# Side-chain choices in a minibinder for a thioredoxin domain-containing protein

The target, a thioredoxin domain-containing protein: MKHQTNINEIEQAISKNRLCLFYVKAPDCGVCNVMHSKVERLVEDYPQLLSFYTDITEEPLIASRFLVYAGPTVLLILEGKEVYRSSRFIDLKELGRKIVQLIEFLEL

The starting binder, a 76-residue minibinder: QSEEKGRELRQLLGLSYMAADDEKTIKEFAAQLQEFLKDSKSPAIKALVDSLSKLKDVKEAKESLKNIFKISRAEQ

A model of the two together, with the target as the first chain:
Amino acid sequence: MKHQTNINEIEQAISKNRLCLFYVKAPDCGVCNVMHSKVERLVEDYPQLLSFYTDITEEPLIASRFLVYAGPTVLLILEGKEVYRSSRFIDLKELGRKIVQLIEFLEL
Amino acid sequence: QSEEKGRELRQLLGLSYMAADDEKTIKEFAAQLQEFLKDSKSPAIKALVDSLSKLKDVKEAKESLKNIFKISRAEQ
């Protein structure tokens, strides 16, 4: 997944793509690093999905723009609209099911 | 504009698809779609949303939402 550190580039990616996964890490978070690897493995199965990540300290505007106050957080974004999130104890099975549902809905 | 309205419709359809869980939620989403489409000149999409409002089965409702999405794209 792509490393993004600029709020304007994040907004452009969201506006230009039908389906996105956005992963937000917190600083000094070992769980965030382990979960990041698991999310990367999951998204490898879905090339239709644009996926990117940031550390929340690299772009502090992420907290206010996306209402992200806990790390790790994963967002699914459909045509620029957040339609799913999971924070802290990310449910990878549920995330995978939601990705499949959205891919089927969009016919990707 | 028209493209912006199309995008907003697709967002609402996607949210409804993800959140449909029972007859109550199906009716709530159908009502939201009807309100969004009240000024629309697409009789096919309006008719499909009206049919959606009558469905009780979640699987049928999700298939209906996908069909509305497909037709809304074809009318762009």

The site centres on a target helix that carries Lys98, Gln101, Leu102, Glu104, Phe105 and Leu106. Beside it lie the strand residues Leu78, Lys81 and Val83, and loops supply Arg18, Glu79 and Glu107. The surface therefore mixes hydrophobic side chains with charges of both signs.

The binder meets it with helices 1 and 4. On helix 1, Arg7, Arg10 and Gln11 gather around target Glu79, Leu15 lies against the strand, and Leu13, Tyr17 and Met18 rest on the target helix. Helix 4 brings Lys66, Phe69 and Lys70 to the end of that helix and places Arg73 near target Arg18.

Nothing here is measured: the structures are predictions, and every change in binding is a computer model's assessment of them. Each variant is made from the best design so far and compared with it.

## Helix 1 against the target helix

The first variant changes binder methionine 18 to phenylalanine and lysine 70 to alanine. Computed binding goes down sharply. In the starting design, Met18 lies against target Lys98 and Leu102, while Lys70 forms a salt bridge with target Glu107. The variant cannot be placed reliably on the target, so its contacts are unknown. Either the rigid ring or the missing charge could be responsible, and neither swap is kept.

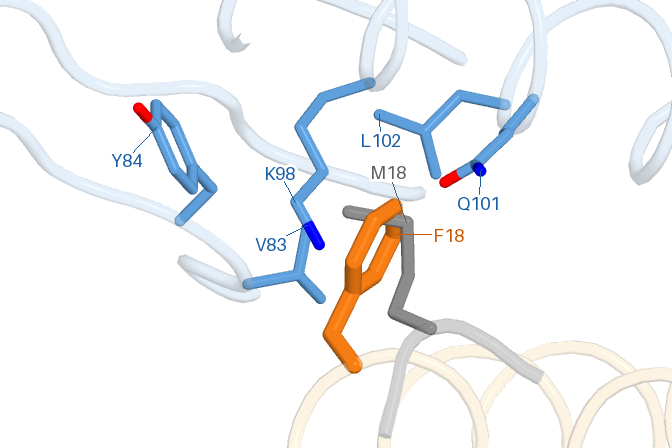
Binder methionine 18 (gray) to phenylalanine (orange), with target Val83, Tyr84, Lys98, Gln101 and Leu102 in blue. Here and below, any dashes link polar atoms that lie close in one sampled model; some don't hold up in repeat predictions, and the text doesn't count them.

Changing binder methionine 18 to leucine is expected to help greatly. Leucine keeps the contacts with target Lys98 and Leu102 and also reaches Val83 and Gln101. Elsewhere, binder Lys66 settles against target Glu107. A compact, branched hydrophobic side chain seems to suit this space between strand and helix. This variant becomes the best design so far.

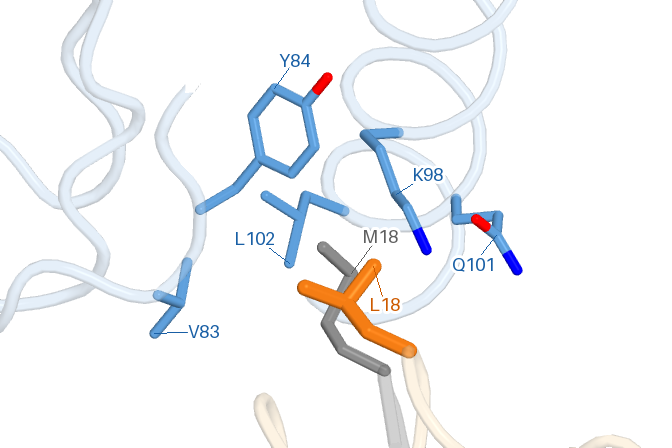
Binder methionine 18 to leucine, beside target Val83, Tyr84, Lys98, Gln101 and Leu102.

With binder glycine 14 to aspartate and tyrosine 17 to alanine, computed binding falls a long way. Gly14 only grazes target Leu78, Leu102 and Phe105, whereas Tyr17 rests on Gln101 and Phe105 and hydrogen-bonds to Glu104. No dependable complex emerges for the variant. Aspartate would bring a charge into hydrophobic surroundings and alanine removes a broad ring, so either may be costly.

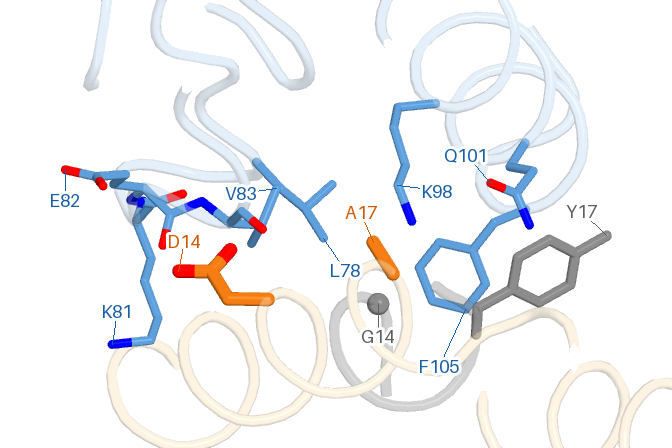
Binder glycine 14 to aspartate and tyrosine 17 to alanine, overlaid on the earlier design's pose near target Leu78, Val83, Gln101 and Phe105.

Binder arginine 10 to serine, paired with tyrosine 17 to glutamine, is expected to hurt badly. Arg10 normally lies along target Glu79 and forms a salt bridge with it. Serine is short and neutral, and glutamine offers no aromatic face to target Phe105. Both losses plausibly matter, but the variant's placement is too uncertain to show what happens at either position.

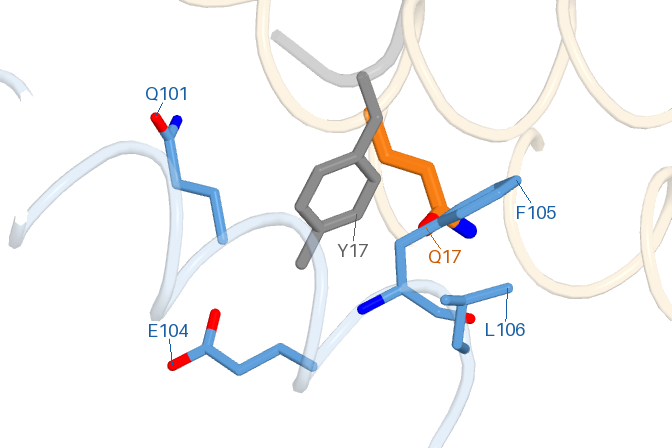
Binder tyrosine 17 to glutamine, superimposed on the earlier design's pose with target Gln101, Glu104, Phe105 and Leu106.

The next variant combines binder glycine 14 to phenylalanine with arginine 73 to aspartate, and computed binding drops steeply. The new ring touches target Val83, Gln101, Leu102 and Phe105, but its neighbours shift: binder Leu13 leaves target Phe105, Leu15 leaves target Lys81, and Gln11 moves its hydrogen bond from the backbone of target Glu79 to that of Glu82. This suggests that the ring displaces helix 1.

Binder position 73, meanwhile, sits between opposite charges. Arginine pairs with target Glu79 while lying close to the positive Arg18; aspartate pairs with Arg18 while lying close to the negative Glu79. One repulsion replaces another, and the effects of the two swaps cannot be separated.

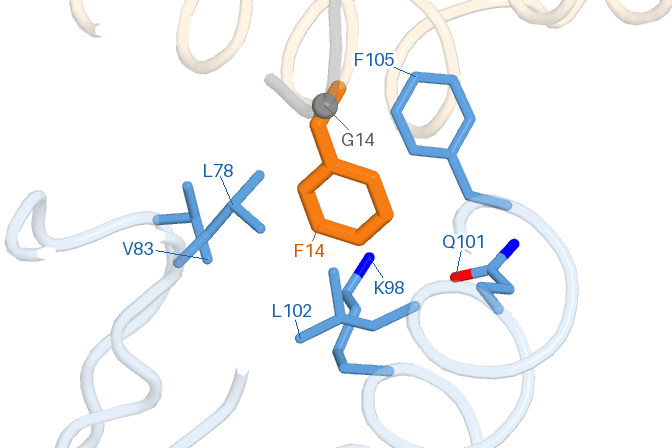
Binder glycine 14 to phenylalanine, among target Leu78, Val83, Lys98, Gln101, Leu102 and Phe105.

On its own, binder leucine 18 to phenylalanine sends computed binding far down. Leucine nestles among target Val83, Lys98, Gln101 and Leu102, while the phenylalanine variant finds no convincing fit. Since methionine and leucine are both accommodated, the likely problem is the ring's bulk and stiffness.

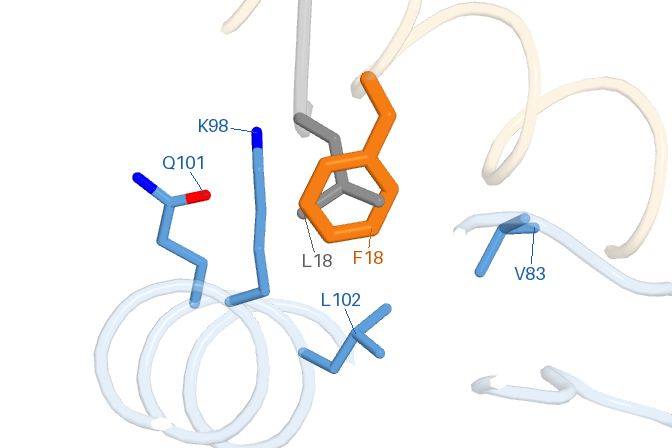
Binder leucine 18 to phenylalanine, facing target Val83, Lys98, Gln101 and Leu102.

Swapping binder tyrosine 17 to glutamate is expected to hurt severely. The ring that covers target Gln101 and Phe105 is gone, and a negative charge would sit near target Glu104, the tyrosine's hydrogen-bond partner. Lost packing and repulsion are reasonable explanations, although there is no trustworthy structure to check them against.

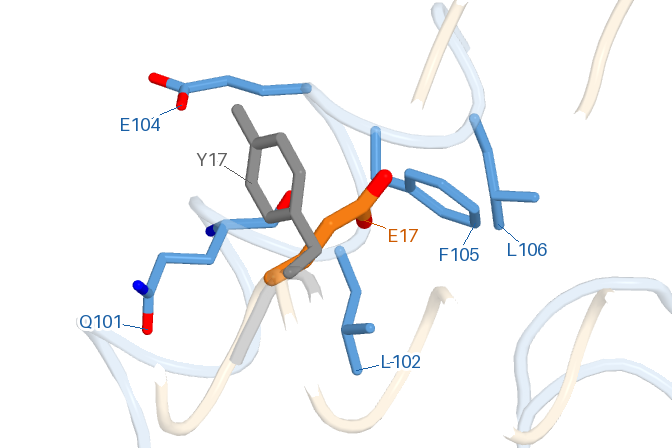
Binder tyrosine 17 to glutamate, laid over the earlier design's pose beside target Gln101, Glu104 and Phe105.

## Helices 1 and 4 around target Glu79 and Phe105

Binder glutamine 11 to serine comes together with arginine 73 to glycine. Computed binding goes down by a wide margin. Ser11 still touches target Lys81 but lacks glutamine's hydrogen bond to the backbone of Glu79. Gly73 makes no lasting contact, so that position's salt bridge to Glu79 disappears too. Target Lys81 gains a salt bridge from binder Glu4 and loses touch with Leu15. The looser hold on Glu79 may explain the result, and glycine may also destabilize helix 4.

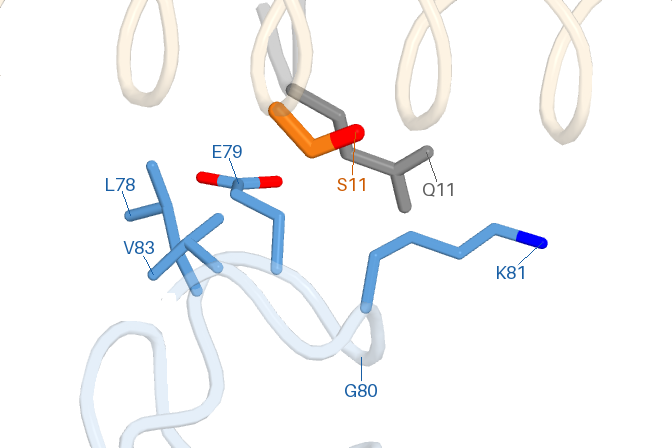
Binder glutamine 11 to serine, next to target Leu78, Glu79, Gly80, Lys81 and Val83.

On binder helix 4, leucine 65 to tryptophan with phenylalanine 69 to methionine lowers computed binding. Despite its size, Trp65 only brushes target Phe105, as leucine does. Met69 keeps Phe105 but gives up target Leu106, and binder Lys66 turns from target Phe105 and Glu107 to a salt bridge with Glu104. Thinner packing over the end of the target helix is a plausible cause, with either swap contributing.

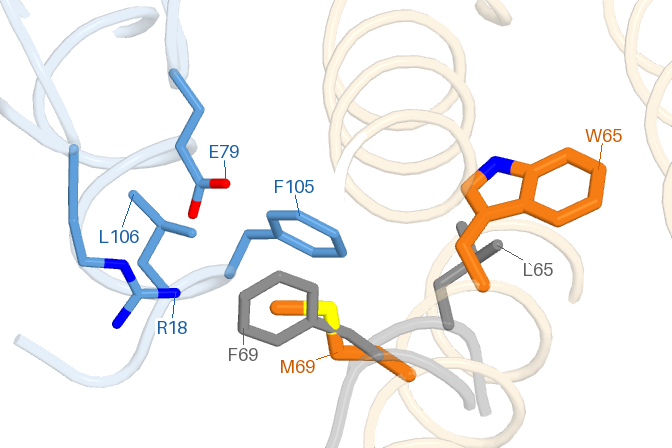
Binder phenylalanine 69 to methionine and leucine 65 to tryptophan, with target Arg18, Glu79, Phe105 and Leu106.

When the swap is binder tyrosine 17 to isoleucine, computed binding goes down heavily. Isoleucine still meets target Phe105 but loses the packing with Gln101 and the hydrogen bond to Glu104. A new salt bridge between binder Arg73 and target Glu107 does not compensate. Taken with the other replacements of Tyr17, this suggests that the position needs tyrosine's broad ring and reach, beyond simple hydrophobicity.

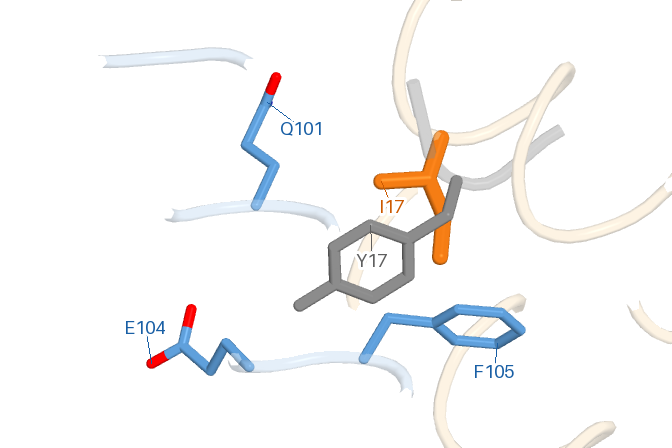
Binder tyrosine 17 to isoleucine, against target Gln101, Glu104 and Phe105.

Binder leucine 65 to valine is expected to hurt a great deal. Both side chains make only glancing contact with target Phe105. Elsewhere, binder Lys66 slips off target Glu107, and the backbone of Leu18 gains a hydrogen bond to target Lys98. These contacts do not explain so large a loss. Valine is less suited to helices than leucine, so the cost may lie within the binder's own fold.

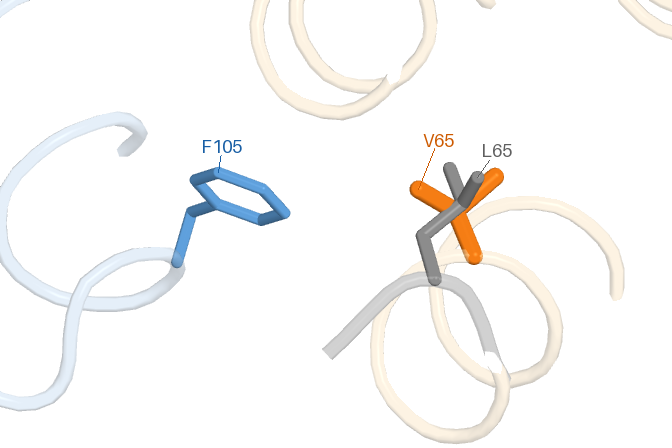
Binder leucine 65 to valine, near target Phe105.

## Helix 1 beside the target's Glu79 loop

Changing binder arginine 10 to valine brings computed binding down sharply. Valine touches target Leu78 and Glu79, but it cannot form arginine's salt bridge with Glu79. The added packing appears to be a poor trade for a positive charge facing this acidic residue.

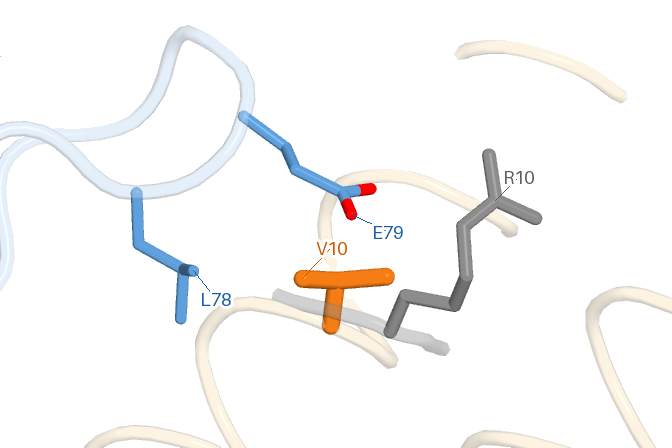
Binder arginine 10 to valine, beside target Leu78 and Glu79.

With binder glutamine 11 to alanine, computed binding goes up. Alanine stays against target Lys81 and gives up the hydrogen bond to the Glu79 backbone. Binder Leu15 leaves Lys81 while Glu4 forms a salt bridge with it, and on helix 4, Phe69 reaches target Glu79 and Arg73 leans on target Arg18. A small, helix-favoring residue may let both helices seat better. The hydrogen bond is evidently dispensable, so its loss is unlikely by itself to explain the earlier Ser11 and Gly73 result. The best design so far now carries Ala11 and Leu18.

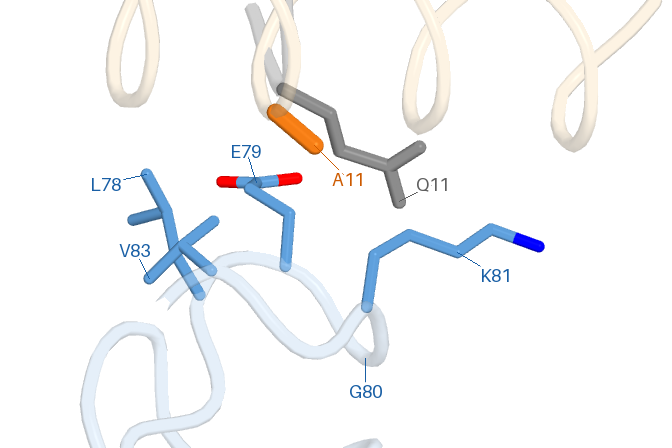
Binder glutamine 11 to alanine, next to target Leu78, Glu79, Gly80, Lys81 and Val83.

## Along the target helix to Glu107

Binder lysine 66 to tyrosine is expected to hurt considerably. Both residues lie against target Phe105 and Glu107, but tyrosine replaces the salt bridge to Glu107 with a hydrogen bond. Helix 1 changes too: binder Glu4 loses its bridge to target Lys81, and Arg7 and Arg10 no longer pack against target Glu79. The charge at position 66 may help keep the whole binder aligned.

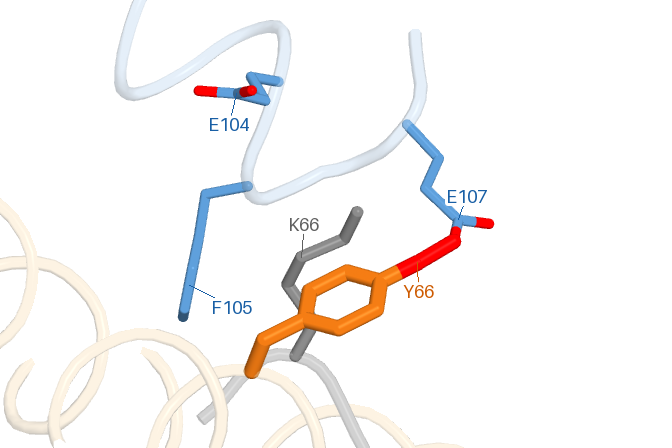
Binder lysine 66 to tyrosine, with target Glu104, Phe105 and Glu107.

Another variant joins binder glutamate 8 to proline with lysine 66 to isoleucine. Computed binding falls steeply. Glu8 only skims target Lys81, and proline makes no persistent contact. Ile66 keeps target Phe105 but loses Glu107 altogether. Binder Arg7 gains hydrogen bonds to the target backbone at Ile14, Ser15 and Asn17, while binder Glu4 and Arg73 lose their salt bridges. The missing lysine is again a suspect, but proline could also distort helix 1.

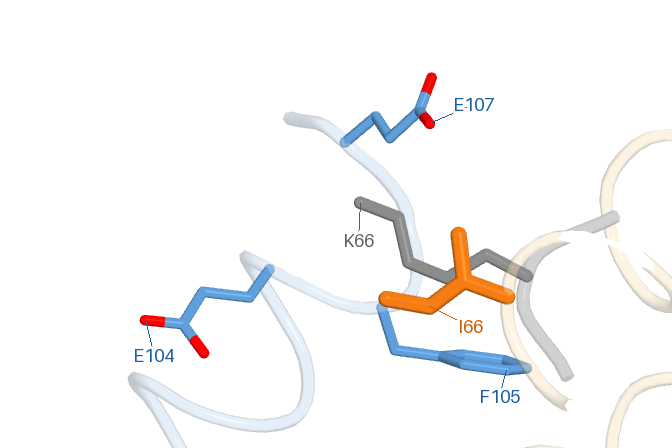
Binder lysine 66 to isoleucine, with target Glu104, Phe105 and Glu107.

Binder leucine 18 to methionine, together with phenylalanine 69 to tyrosine, is expected to help. Tyr69 retains the ring's contacts with target Glu79, Phe105 and Leu106 and adds a hydrogen bond to Glu79. In the best design so far, Leu18 touches target Lys98, Gln101 and Leu102 but no longer Val83, which Met18 now reaches as well. Neither swap can be credited alone, especially as leucine outranks methionine in the starting background. Both are kept.

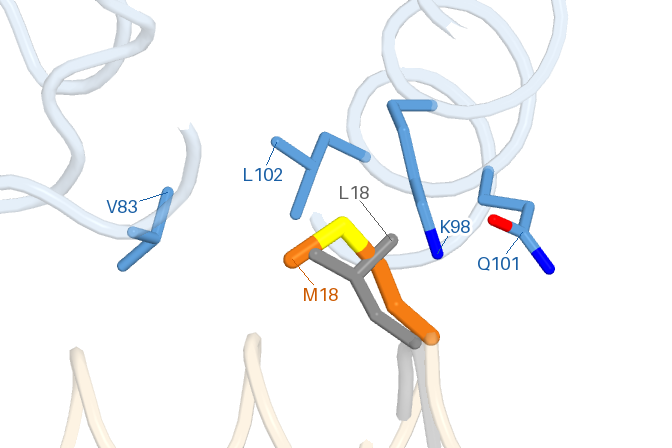
Binder leucine 18 to methionine, facing target Val83, Lys98, Gln101 and Leu102.

## The whole interface

This last variant is the best overall, with computed binding far above that of the start. Because position 18 has returned to methionine, it differs from the start only by glutamine 11 to alanine and phenylalanine 69 to tyrosine.

Its sequence: QSEEKGRELRALLGLSYMAADDEKTIKEFAAQLQEFLKDSKSPAIKALVDSLSKLKDVKEAKESLKNIYKISRAEQ

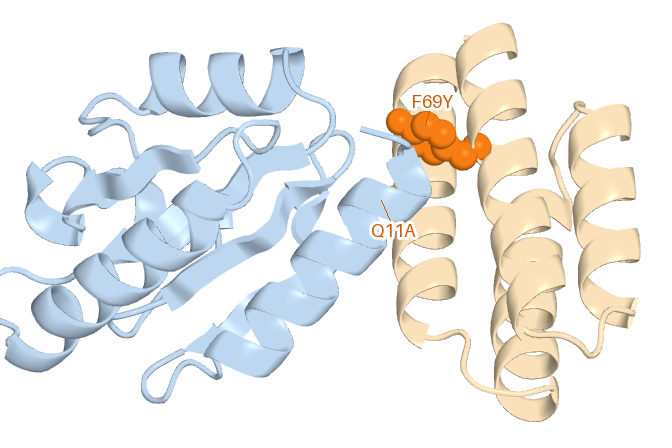
The final complex, with the target in pale blue, the binder in pale orange and the side chains that differ from the start as orange spheres.

The predictions favor a binder that covers the target helix with closely fitted side chains. Binder Tyr17 lies over target Gln101 and Phe105, with Leu13 alongside. Position 18 suits leucine or methionine, which fit between target Val83 and Leu102. Position 69 suits an aromatic ring spanning target Phe105 and Leu106, and tyrosine there can also hydrogen-bond to Glu79.

Around this centre, the predictions favor long, positive side chains facing the target's acidic loops: binder Arg10 for Glu79 and Lys66 for Glu107. Binder Arg73 and Lys70 make similar salt bridges, though the evidence for them comes only from paired swaps. Position 11 does best with a small alanine.

The swaps to avoid, as computed, are phenylalanine at binder position 18, replacements of Tyr17 that lack its ring, loss of the positive charge at 10 or 66, and valine in place of Leu65. With less certainty, the predictions also argue against bulk or charge at Gly14 and against introducing proline or glycine into the contacting helices.